# A nanobody against the helix and strand edge of PurS

The target was PurS, a subunit of phosphoribosylformylglycinamidine synthase, from Gloeomargaritaceae: MTAYRAEIFITLKPSVLDPAGTAITKGLQQQQYPGVQEVRIGKYIELTLTAADASTAHAQVEQMCQEVLTNPVIETYRFTLEAGR

The starting binder was a nanobody (VHH) of 121 residues: QVQLQESGGGLVQAGGSLRLSCAASGRTSSIYTMGWFRQAPGTEREFVAAIVWDVGYTYYADSVKGRFTISIDKAKNTVYLQMNSLKPEDTAVYYCAASRYFSRDDLYDYWGQGTQVTVSS

Structure prediction before any mutation:
């Protein structure tokens, strides 16, 4: 069994409103950054797991993303996986 | 910064086979995943297959499992999609894509121009 570390990024789908991102956009525009056009907020998850090999770890991380870590109606995920020490 | 060039599309009868190629150039060292997406008229672009570049792990949409095979030739910076047992519902424009991350959504960083695949009944 080998340790793996996943870096997982979860964001709202483009069609889903992000009120916090909109508020930040307006705040930045008022504060010296008029070129800011859009800010959107997401989640970053660091996760470690053990698995027999990288292919198994990849499959498990994707299953976690699909079943636990996201609401698939409104969110999308992307990730990388690397072997740990 | 990464350029993708697809080839191999065309017209084929149902039950036939076709092999798509996608050559990557530019800053290819940043690529984690390469994949194929497809889009038929009036539909959203859908995931077909992906391969994790350095280690070669493969992932497939349920609709193509057992019929399509993704592979790479790292020396040529090229990814392939072998499409067997083609069906009329496989008709679409097929896009090659590359990303710093794995995803099944079309949030990839780089895209090719697309190549048309048409499967006649």
């Amino acid at each position: 069994m080998t340790a793996y570390r996943a870096e997982i990024f979860i964001t709202l789908k483009p069609s889903v409103l992000d009120p916090a991102g909109t508020a930040i956009t307006k705040g930045l525009q008022q504060q010296q950054y008029p070129g800011v056009q859009e800010v959107r907020i997401g989640k970053y998850i660091e996760l470690t797991l053990t698995a027999a090999d990288a292919s198994t770890a990849h499959a498990q991380v994707e299953q976690m993303c699909q079943e636990v870590l996201t609401n698939p109606v409104i969110e999308t995920y992307r990730f990388t996986l690397e072997a740990g020490r | 910064q990464v350029q993708l060039q697809e080839s191999g599309g065309g017209l084929v009868q149902a039950g036939g086979s076709l092999r798509l190629s996608c050559a990557a150039s530019g800053r290819t060292s940043s690529i984690y995943t390469m994949g194929w997406f497809r889009q038929a008229p009036g539909t959203e672009r859908e995931f077909v297959a992906a391969i994790v570049w350095d280690v070669g792990y493969t992932y497939y949409a349920d609709s193509v499992k057992g019929r399509f095979t993704i592979s790479i030739d790292k020396a040529k910076n090229t990814v392939y999609l072998q499409m067997n047992s083609l069906k009329p519902e496989d008709t679409a424009v097929y896009y090659c894509a590359a990303s710093r991350y794995f995803s099944r959504d079309d949030l990839y960083d780089y895209w090719g121009q697309g190549t048309q695949v048409t499967v006649s009944s």

Residues are numbered sequentially along each chain, without an antibody numbering scheme. All structures and changes in binding described here were computed, and none was measured.

The site on the target comprised a helix face, running from Ala54 through His58 and Glu62, and a neighbouring strand, Thr76 to Leu81, with Phe9 nearby. The binder's CDR2 loop lay against the helix, while CDR3 and Tyr32 of CDR1 reached both helix and strand. Each mutant was made from, and compared with, the best design so far, called the template.

## CDR2 and the helix face

In Tyr57Phe/Tyr59Ile/Asp105Asn, the binder gave up Tyr57, which rested on target Ala54 and Ser55; Tyr59, which lay against target His58 and hydrogen-bonded to it; and Asp105, which touched target Thr76. The edits appeared to impair predicted binding and were dropped. Phe57 met target Ser55 and His58, but Ile59 only grazed target Glu62, as Asn105 did target Thr76. Isoleucine has neither ring nor hydroxyl to offer a histidine, a plausible cost, although the edits were not separated.

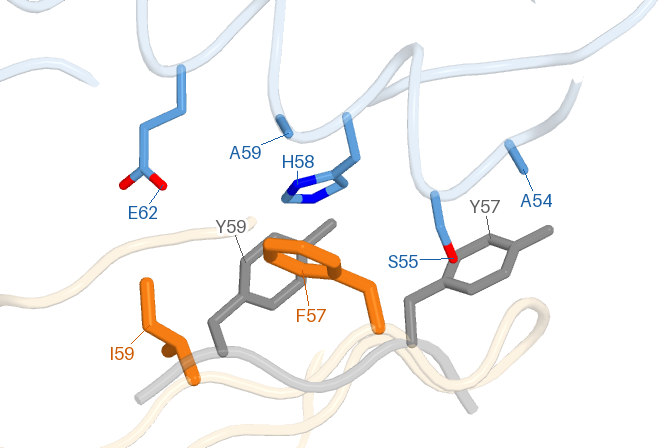
Tyr57Phe/Tyr59Ile beside target Ala54, Ser55, His58 and Glu62, with old side chains gray, new ones orange and target residues blue. The close-ups each come from a single predicted structure, whose polar contacts are dashed; the text counts only contacts that most of the models share.

Tyr57Arg changed only the tyrosine resting on target Ala54 and Ser55. The prediction was a probable wash, and the template stood. Arg57 hydrogen-bonded to target Ser55 and lay against target His58, and binder Val52 and Val55 reached the helix. However, binder Tyr32 lost its bond to the target Leu81 backbone, and binder Arg104 its packing against target Glu62. Gains and losses may have cancelled.

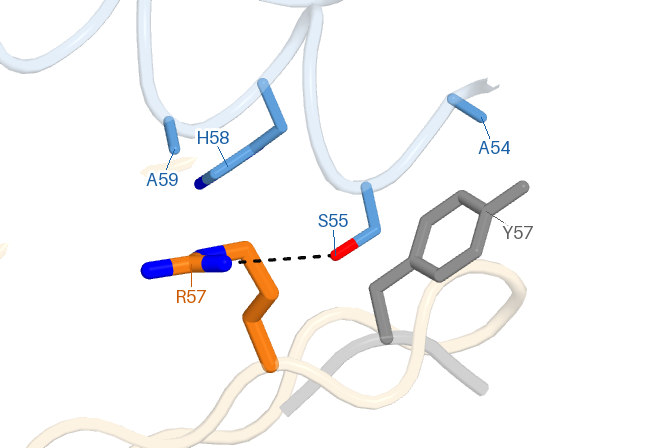
Tyr57Arg beside target Ala54, Ser55, His58 and Ala59.

## The rings of CDR1 and CDR3

Tyr32Thr/Tyr101Gln/Phe102Met replaced three binder rings. Tyr32 had hydrogen-bonded to the target's His58 and Leu81 backbone, and Tyr101 had covered target Phe9 and Arg78 through Thr80. Phe102 had sat among target His58, Glu62 and Phe79, pairing its backbone with that of Phe79. Through these edits predicted affinity fell steeply, and the mutant was discarded. It could not be reliably placed on the target, perhaps because the replacements could not supply the broad surfaces of the rings.

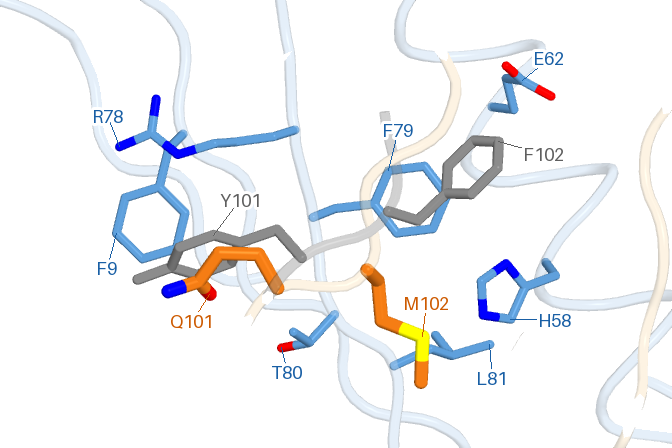
Tyr101Gln/Phe102Met laid onto the template's pose, with target Phe9, His58, Glu62 and Arg78 through Leu81.

Tyr32Phe/Tyr101Arg/Asp105Asn removed the hydroxyl facing target His58 and Leu81, the ring over target Phe9 and Arg78, and the charge beside target Thr76. This form was predicted to grip far less tightly and was not kept. No dependable binding arrangement emerged. Lost hydrogen bonds could have contributed, as could a new positive charge beside target Arg78.

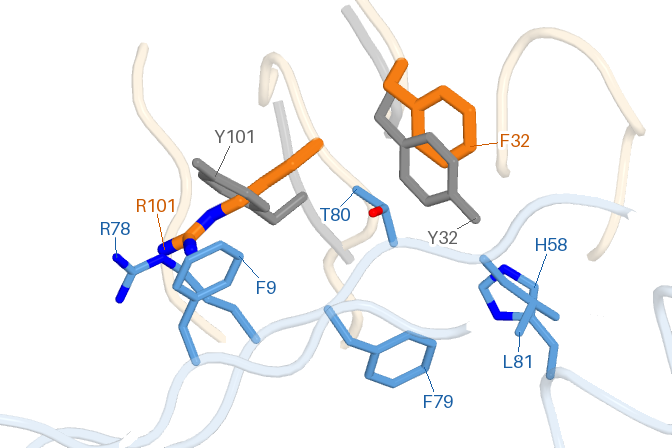
Tyr32Phe/Tyr101Arg laid onto the template's pose, with target Phe9, His58 and Arg78 through Leu81.

## Around the helix and its junction with the strand

Asp54Glu lengthened a binder side chain that had no persistent contact with the target. It appeared to have essentially no effect on computed binding and was not adopted. Glu54 also stayed clear of the target, which probably explains the indifference, although binder Tyr57 and Tyr59 lost some packing against the helix.

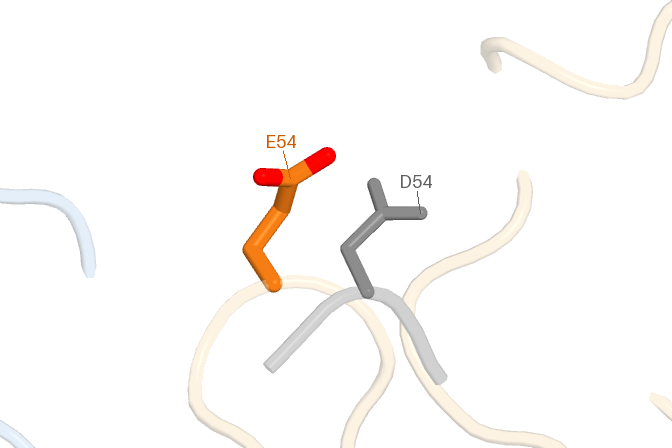
Asp54Glu, with no target residue near enough to be drawn.

Val55Ile/Tyr57Gln/Phe102Tyr altered binder Val55, which had no steady partner; Tyr57, on target Ala54 and Ser55; and Phe102, among target His58, Glu62 and Phe79. The prediction was a probable improvement, and this mutant became the template.

Binder Ile55 now reached target Ala54, Ser55 and Leu81, and Gln57 lay along target Ser55 and His58. Tyr102 kept the phenylalanine's contacts and added a hydrogen bond to target Glu62. Binder Val52 also met target His58, and binder Tyr59 bonded to that residue's backbone, while binder Arg104 lost packing against target Glu62 but kept their salt bridge. A larger hydrophobic side chain filling a gap and a hydroxyl donating to a carboxylate were both plausible gains, but neither was tested alone.

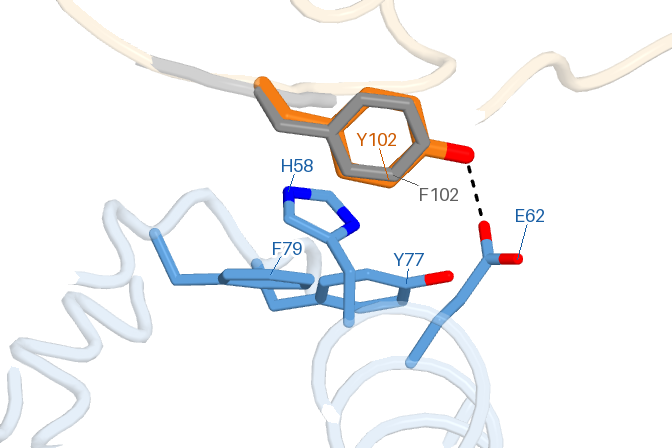
Phe102Tyr among target His58, Glu62, Tyr77 and Phe79.

Gly56Ile/Tyr59Trp/Tyr101Pro changed a binder glycine without lasting contacts, the tyrosine bonded to target His58, and the tyrosine covering target Phe9 and the strand. With these edits expected affinity fell sharply, so the template stayed. The modelling found no convincing complex. Proline restricts the backbone, isoleucine cannot adopt many of glycine's conformations, and tryptophan needs extra room, so any of them might have disturbed the fit.

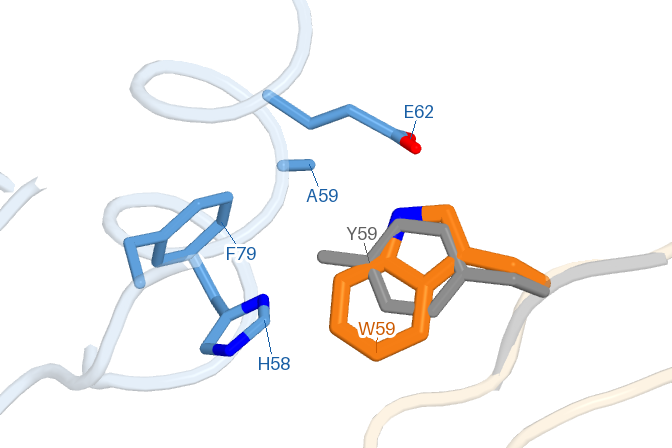
Tyr59Trp laid onto the template's pose, with target His58, Ala59, Glu62 and Phe79.

## CDR1 and the flanking loops

Thr33Ser removed a methyl group from a binder residue that made no regular contact with the target. The Thr33Ser form was predicted to grip more tightly and became the template. Ser33 made no regular contact either, so the contacts did not explain the gain.

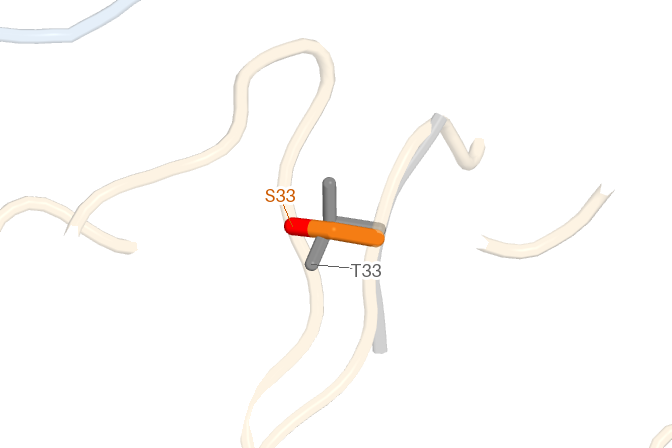
Thr33Ser, with no target residue close enough to be shown.

Tyr32Phe/Gly56Leu/Tyr59Phe removed the hydroxyls of both binder tyrosines bonded to target His58 and enlarged the noncontacting Gly56. It appeared to impair modelled binding severely and was rejected. No reliable pose was found. Phenylalanine cannot make tyrosine's side-chain hydrogen bonds, which suggested a need for the hydroxyls, though Leu56 might also have strained CDR2.

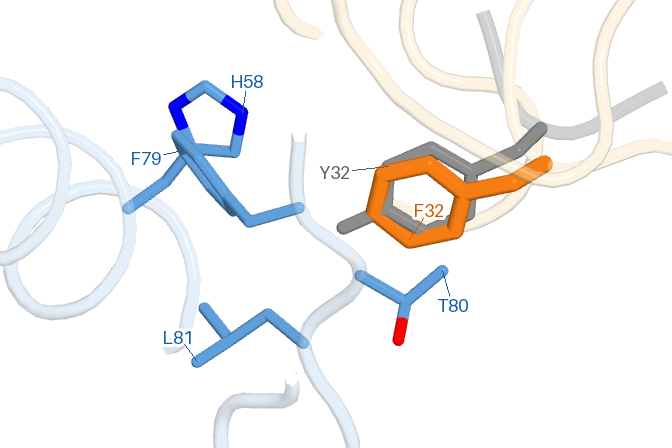
Tyr32Phe beside target His58, Phe79, Thr80 and Leu81.

Ile55Pro/Ser103Tyr/Asp105Gly affected both ends of the interface. Binder Ile55 had touched target Ala54, Ser55 and Leu81. Ser103 had bonded to the target Tyr77 backbone and leaned on target Arg78, and Asp105 had met target Thr76. The computed verdict was a probable large impairment, and the edits were dropped. Without a trustworthy complex the cause remained open, but crowding by Tyr103 or loops reshaped by proline and glycine were possibilities.

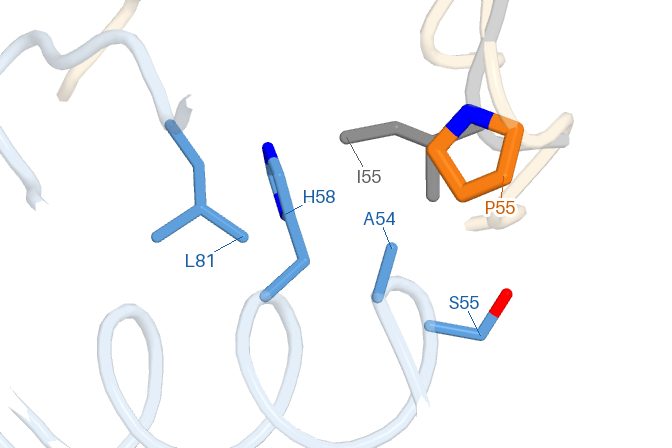
Ile55Pro laid onto the template's pose, with target Ala54, Ser55, His58 and Leu81.

Tyr32Phe was then made alone, at the tyrosine that rested on target Thr80 and bonded to the target's His58 and Leu81 backbone. Through this single edit predicted affinity fell steeply, and the template was retained. The mutant had no dependable placement despite lacking only an oxygen atom. The hydroxyl, able both to donate and to accept a hydrogen bond, probably tied the binder to helix and strand at once. Its loss could also have sufficed to impair the earlier mutants containing Tyr32Phe.

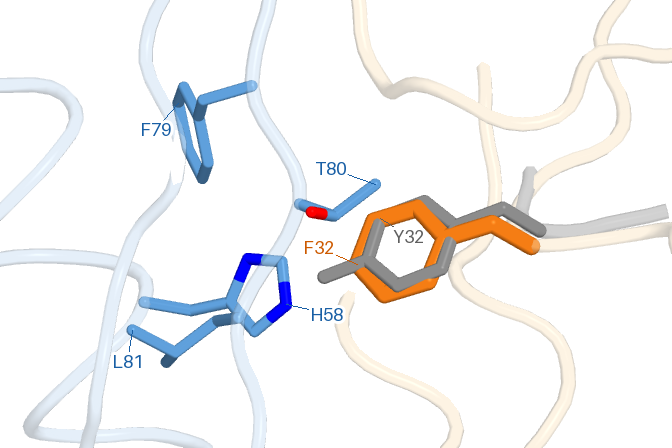
The single Tyr32Phe edit beside target His58, Phe79, Thr80 and Leu81.

## CDR3 along the strand edge

Tyr32Gln/Arg100Val/Tyr101Phe replaced that same bridging tyrosine, an arginine that brushed target Thr80, and the tyrosine spanning target Phe9 and Arg78 through Thr80. It appeared to impair predicted binding greatly and was set aside. Gln32 touched only target Thr80, which Val100 merely skimmed. Phe101 retained only target Arg78, and binder Gln57 lost target Ser55. The missing bonds at position 32 may have been enough, leaving the value of the Tyr101 hydroxyl unresolved.

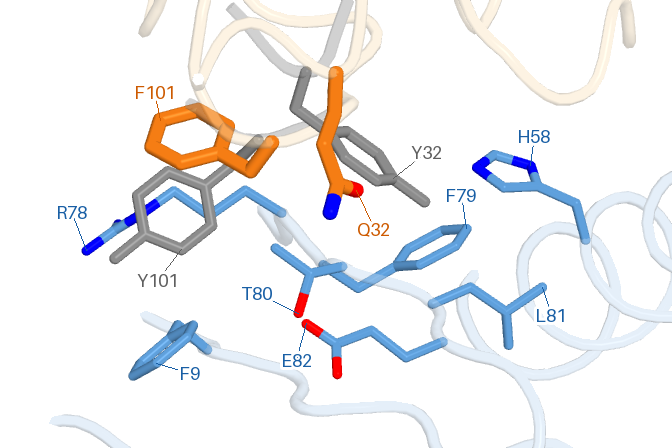
Tyr32Gln/Tyr101Phe with target Phe9, His58 and Arg78 through Glu82.

Tyr101Lys exchanged only the ring over target Phe9 and Arg78 through Thr80. The prediction was a probable severe impairment, and the edit was not kept. No credible complex emerged. A flexible, positively charged chain presumably could not cover this patch as a flat ring did, and target Arg78 may have repelled it.

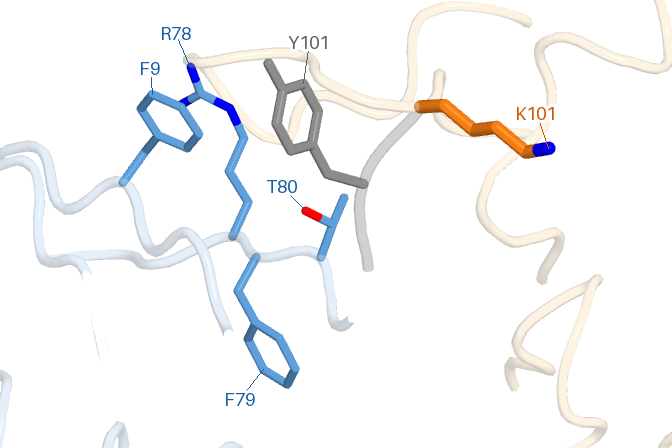
Tyr101Lys laid onto the template's pose, with target Phe9, Arg78, Phe79 and Thr80.

Ile55Val/Gln57Arg/Arg104Ser shortened the isoleucine on target Ala54, Ser55 and Leu81, replaced the glutamine on target Ser55 and His58, and removed the arginine paired with target Glu62. This form was expected to grip less tightly and was not carried forward.

Binder Val55 and Arg57 both met the helix, and Ser104 hydrogen-bonded to the target Tyr77 backbone, but Val55 missed target Leu81 and the salt bridge was gone. Binder Tyr32 gained packing but lost its bond to the target Leu81 backbone. Binder Tyr59 gained a bond to target Glu62 but lost part of its hold on target His58. The new contacts apparently did not repay the losses.

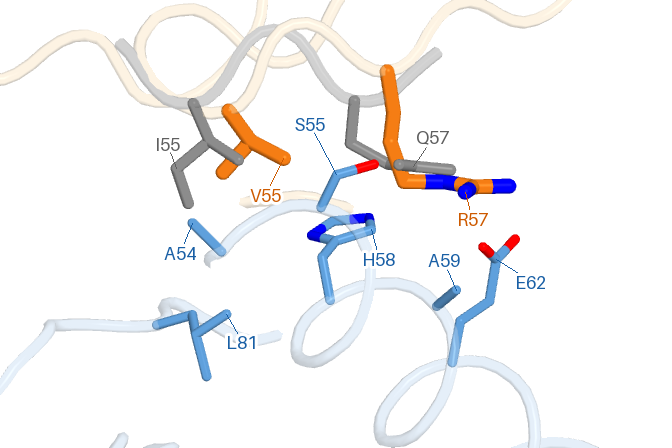
Ile55Val/Gln57Arg beside target Ala54, Ser55, His58, Ala59 and Leu81.

Ile55Thr/Tyr101His/Ser103Gly shrank the binder residues that met target Leu81 and the helix, covered target Phe9 and the strand, and bonded to the target Tyr77 backbone. With these edits computed affinity fell a long way, and the template stood. The mutant could not be positioned with confidence. Reduced nonpolar contact was a plausible cause, although histidine's share could not be isolated.

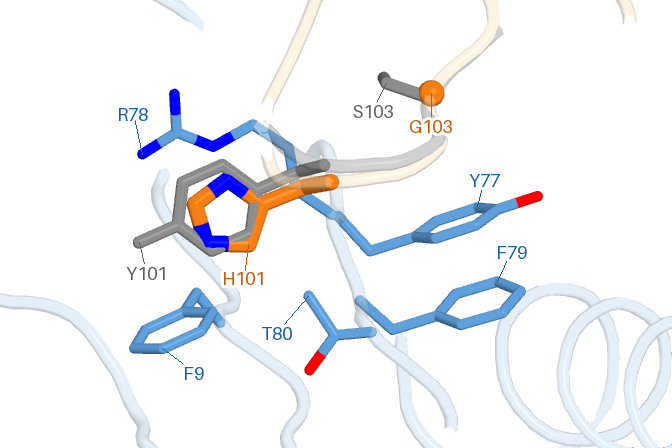
Tyr101His/Ser103Gly beside target Phe9 and Tyr77 through Thr80.

## Between target His58, Glu62 and Phe79

Tyr102Trp enlarged the binder ring that sat among these three residues and hydrogen-bonded to target Glu62. It appeared to impair predicted binding and was dropped. Trp102 kept the same partners and hydrogen bonds, and binder Tyr32 gained packing against target His58, but binder Ser103 lost its hold on target Tyr77 and Arg78. The larger ring may have nudged its neighbour off the strand.

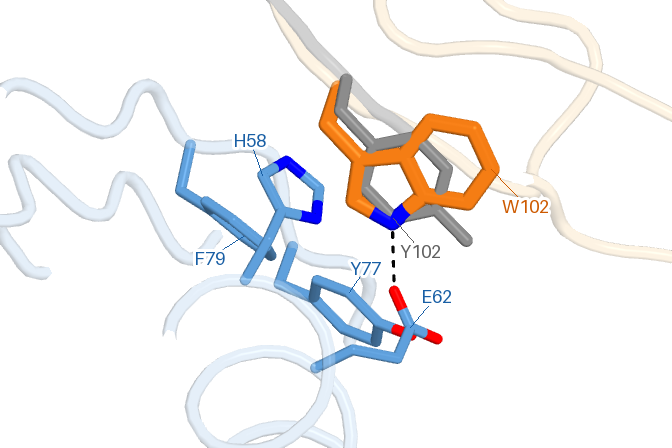
Tyr102Trp among target His58, Glu62, Tyr77 and Phe79.

Tyr102Ser kept a hydroxyl but removed the ring lying against target His58, Glu62 and Phe79. The modelled result was a probable large impairment, and the template was unchanged. No reliable complex was obtained. Serine was probably too short to fill the space or to carry its hydroxyl as far as target Glu62.

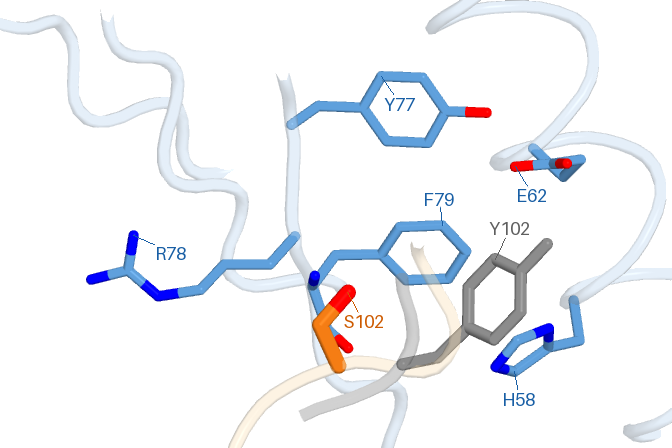
Tyr102Ser laid onto the template's pose, with target His58, Glu62 and Tyr77 through Phe79.

## The interface as a whole

The best design carried Thr33Ser/Val55Ile/Tyr57Gln/Phe102Tyr: QVQLQESGGGLVQAGGSLRLSCAASGRTSSIYSMGWFRQAPGTEREFVAAIVWDIGQTYYADSVKGRFTISIDKAKNTVYLQMNSLKPEDTAVYYCAASRYYSRDDLYDYWGQGTQVTVSS

It was predicted to bind far better than the starting nanobody, with moderate confidence in the modelled interface.

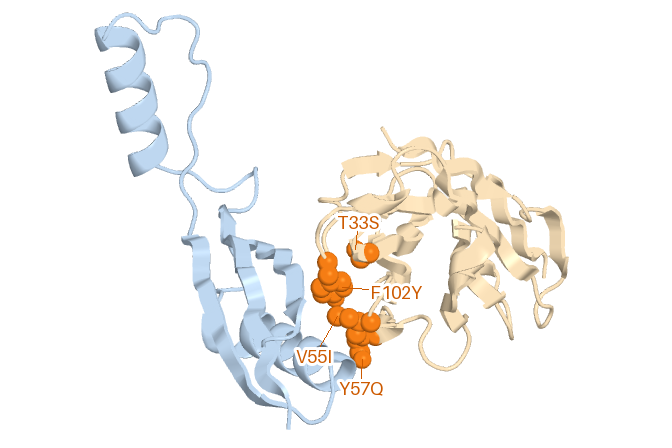
The whole final complex, with the target pale blue, the binder pale orange and the side chains of Thr33Ser/Val55Ile/Tyr57Gln/Phe102Tyr as orange spheres.

The predictions favored a binder that spanned helix and strand with aromatic side chains at positions 32, 101 and 102. Position 32 called for tyrosine, with its hydroxyl serving the target's His58 and Leu81 backbone. At 101, tyrosine suited the patch around target Phe9 and Arg78. Position 102 suited a ring of moderate size, with tyrosine also bonding to target Glu62.

Evidence from combined edits less firmly favored Ile55 reaching target Leu81, Tyr59 bonding to target His58, Ser103 against the strand and Arg104 pairing with target Glu62. Binder position 57 was more tolerant, and Ser33 was preferred for no evident reason. The predictions argued against removing the hydroxyl at 32, placing lysine at 101, or using serine or tryptophan at 102. Proline at 55 or 101 and bulky replacements for Gly56 also warranted caution, though they appeared only alongside other edits.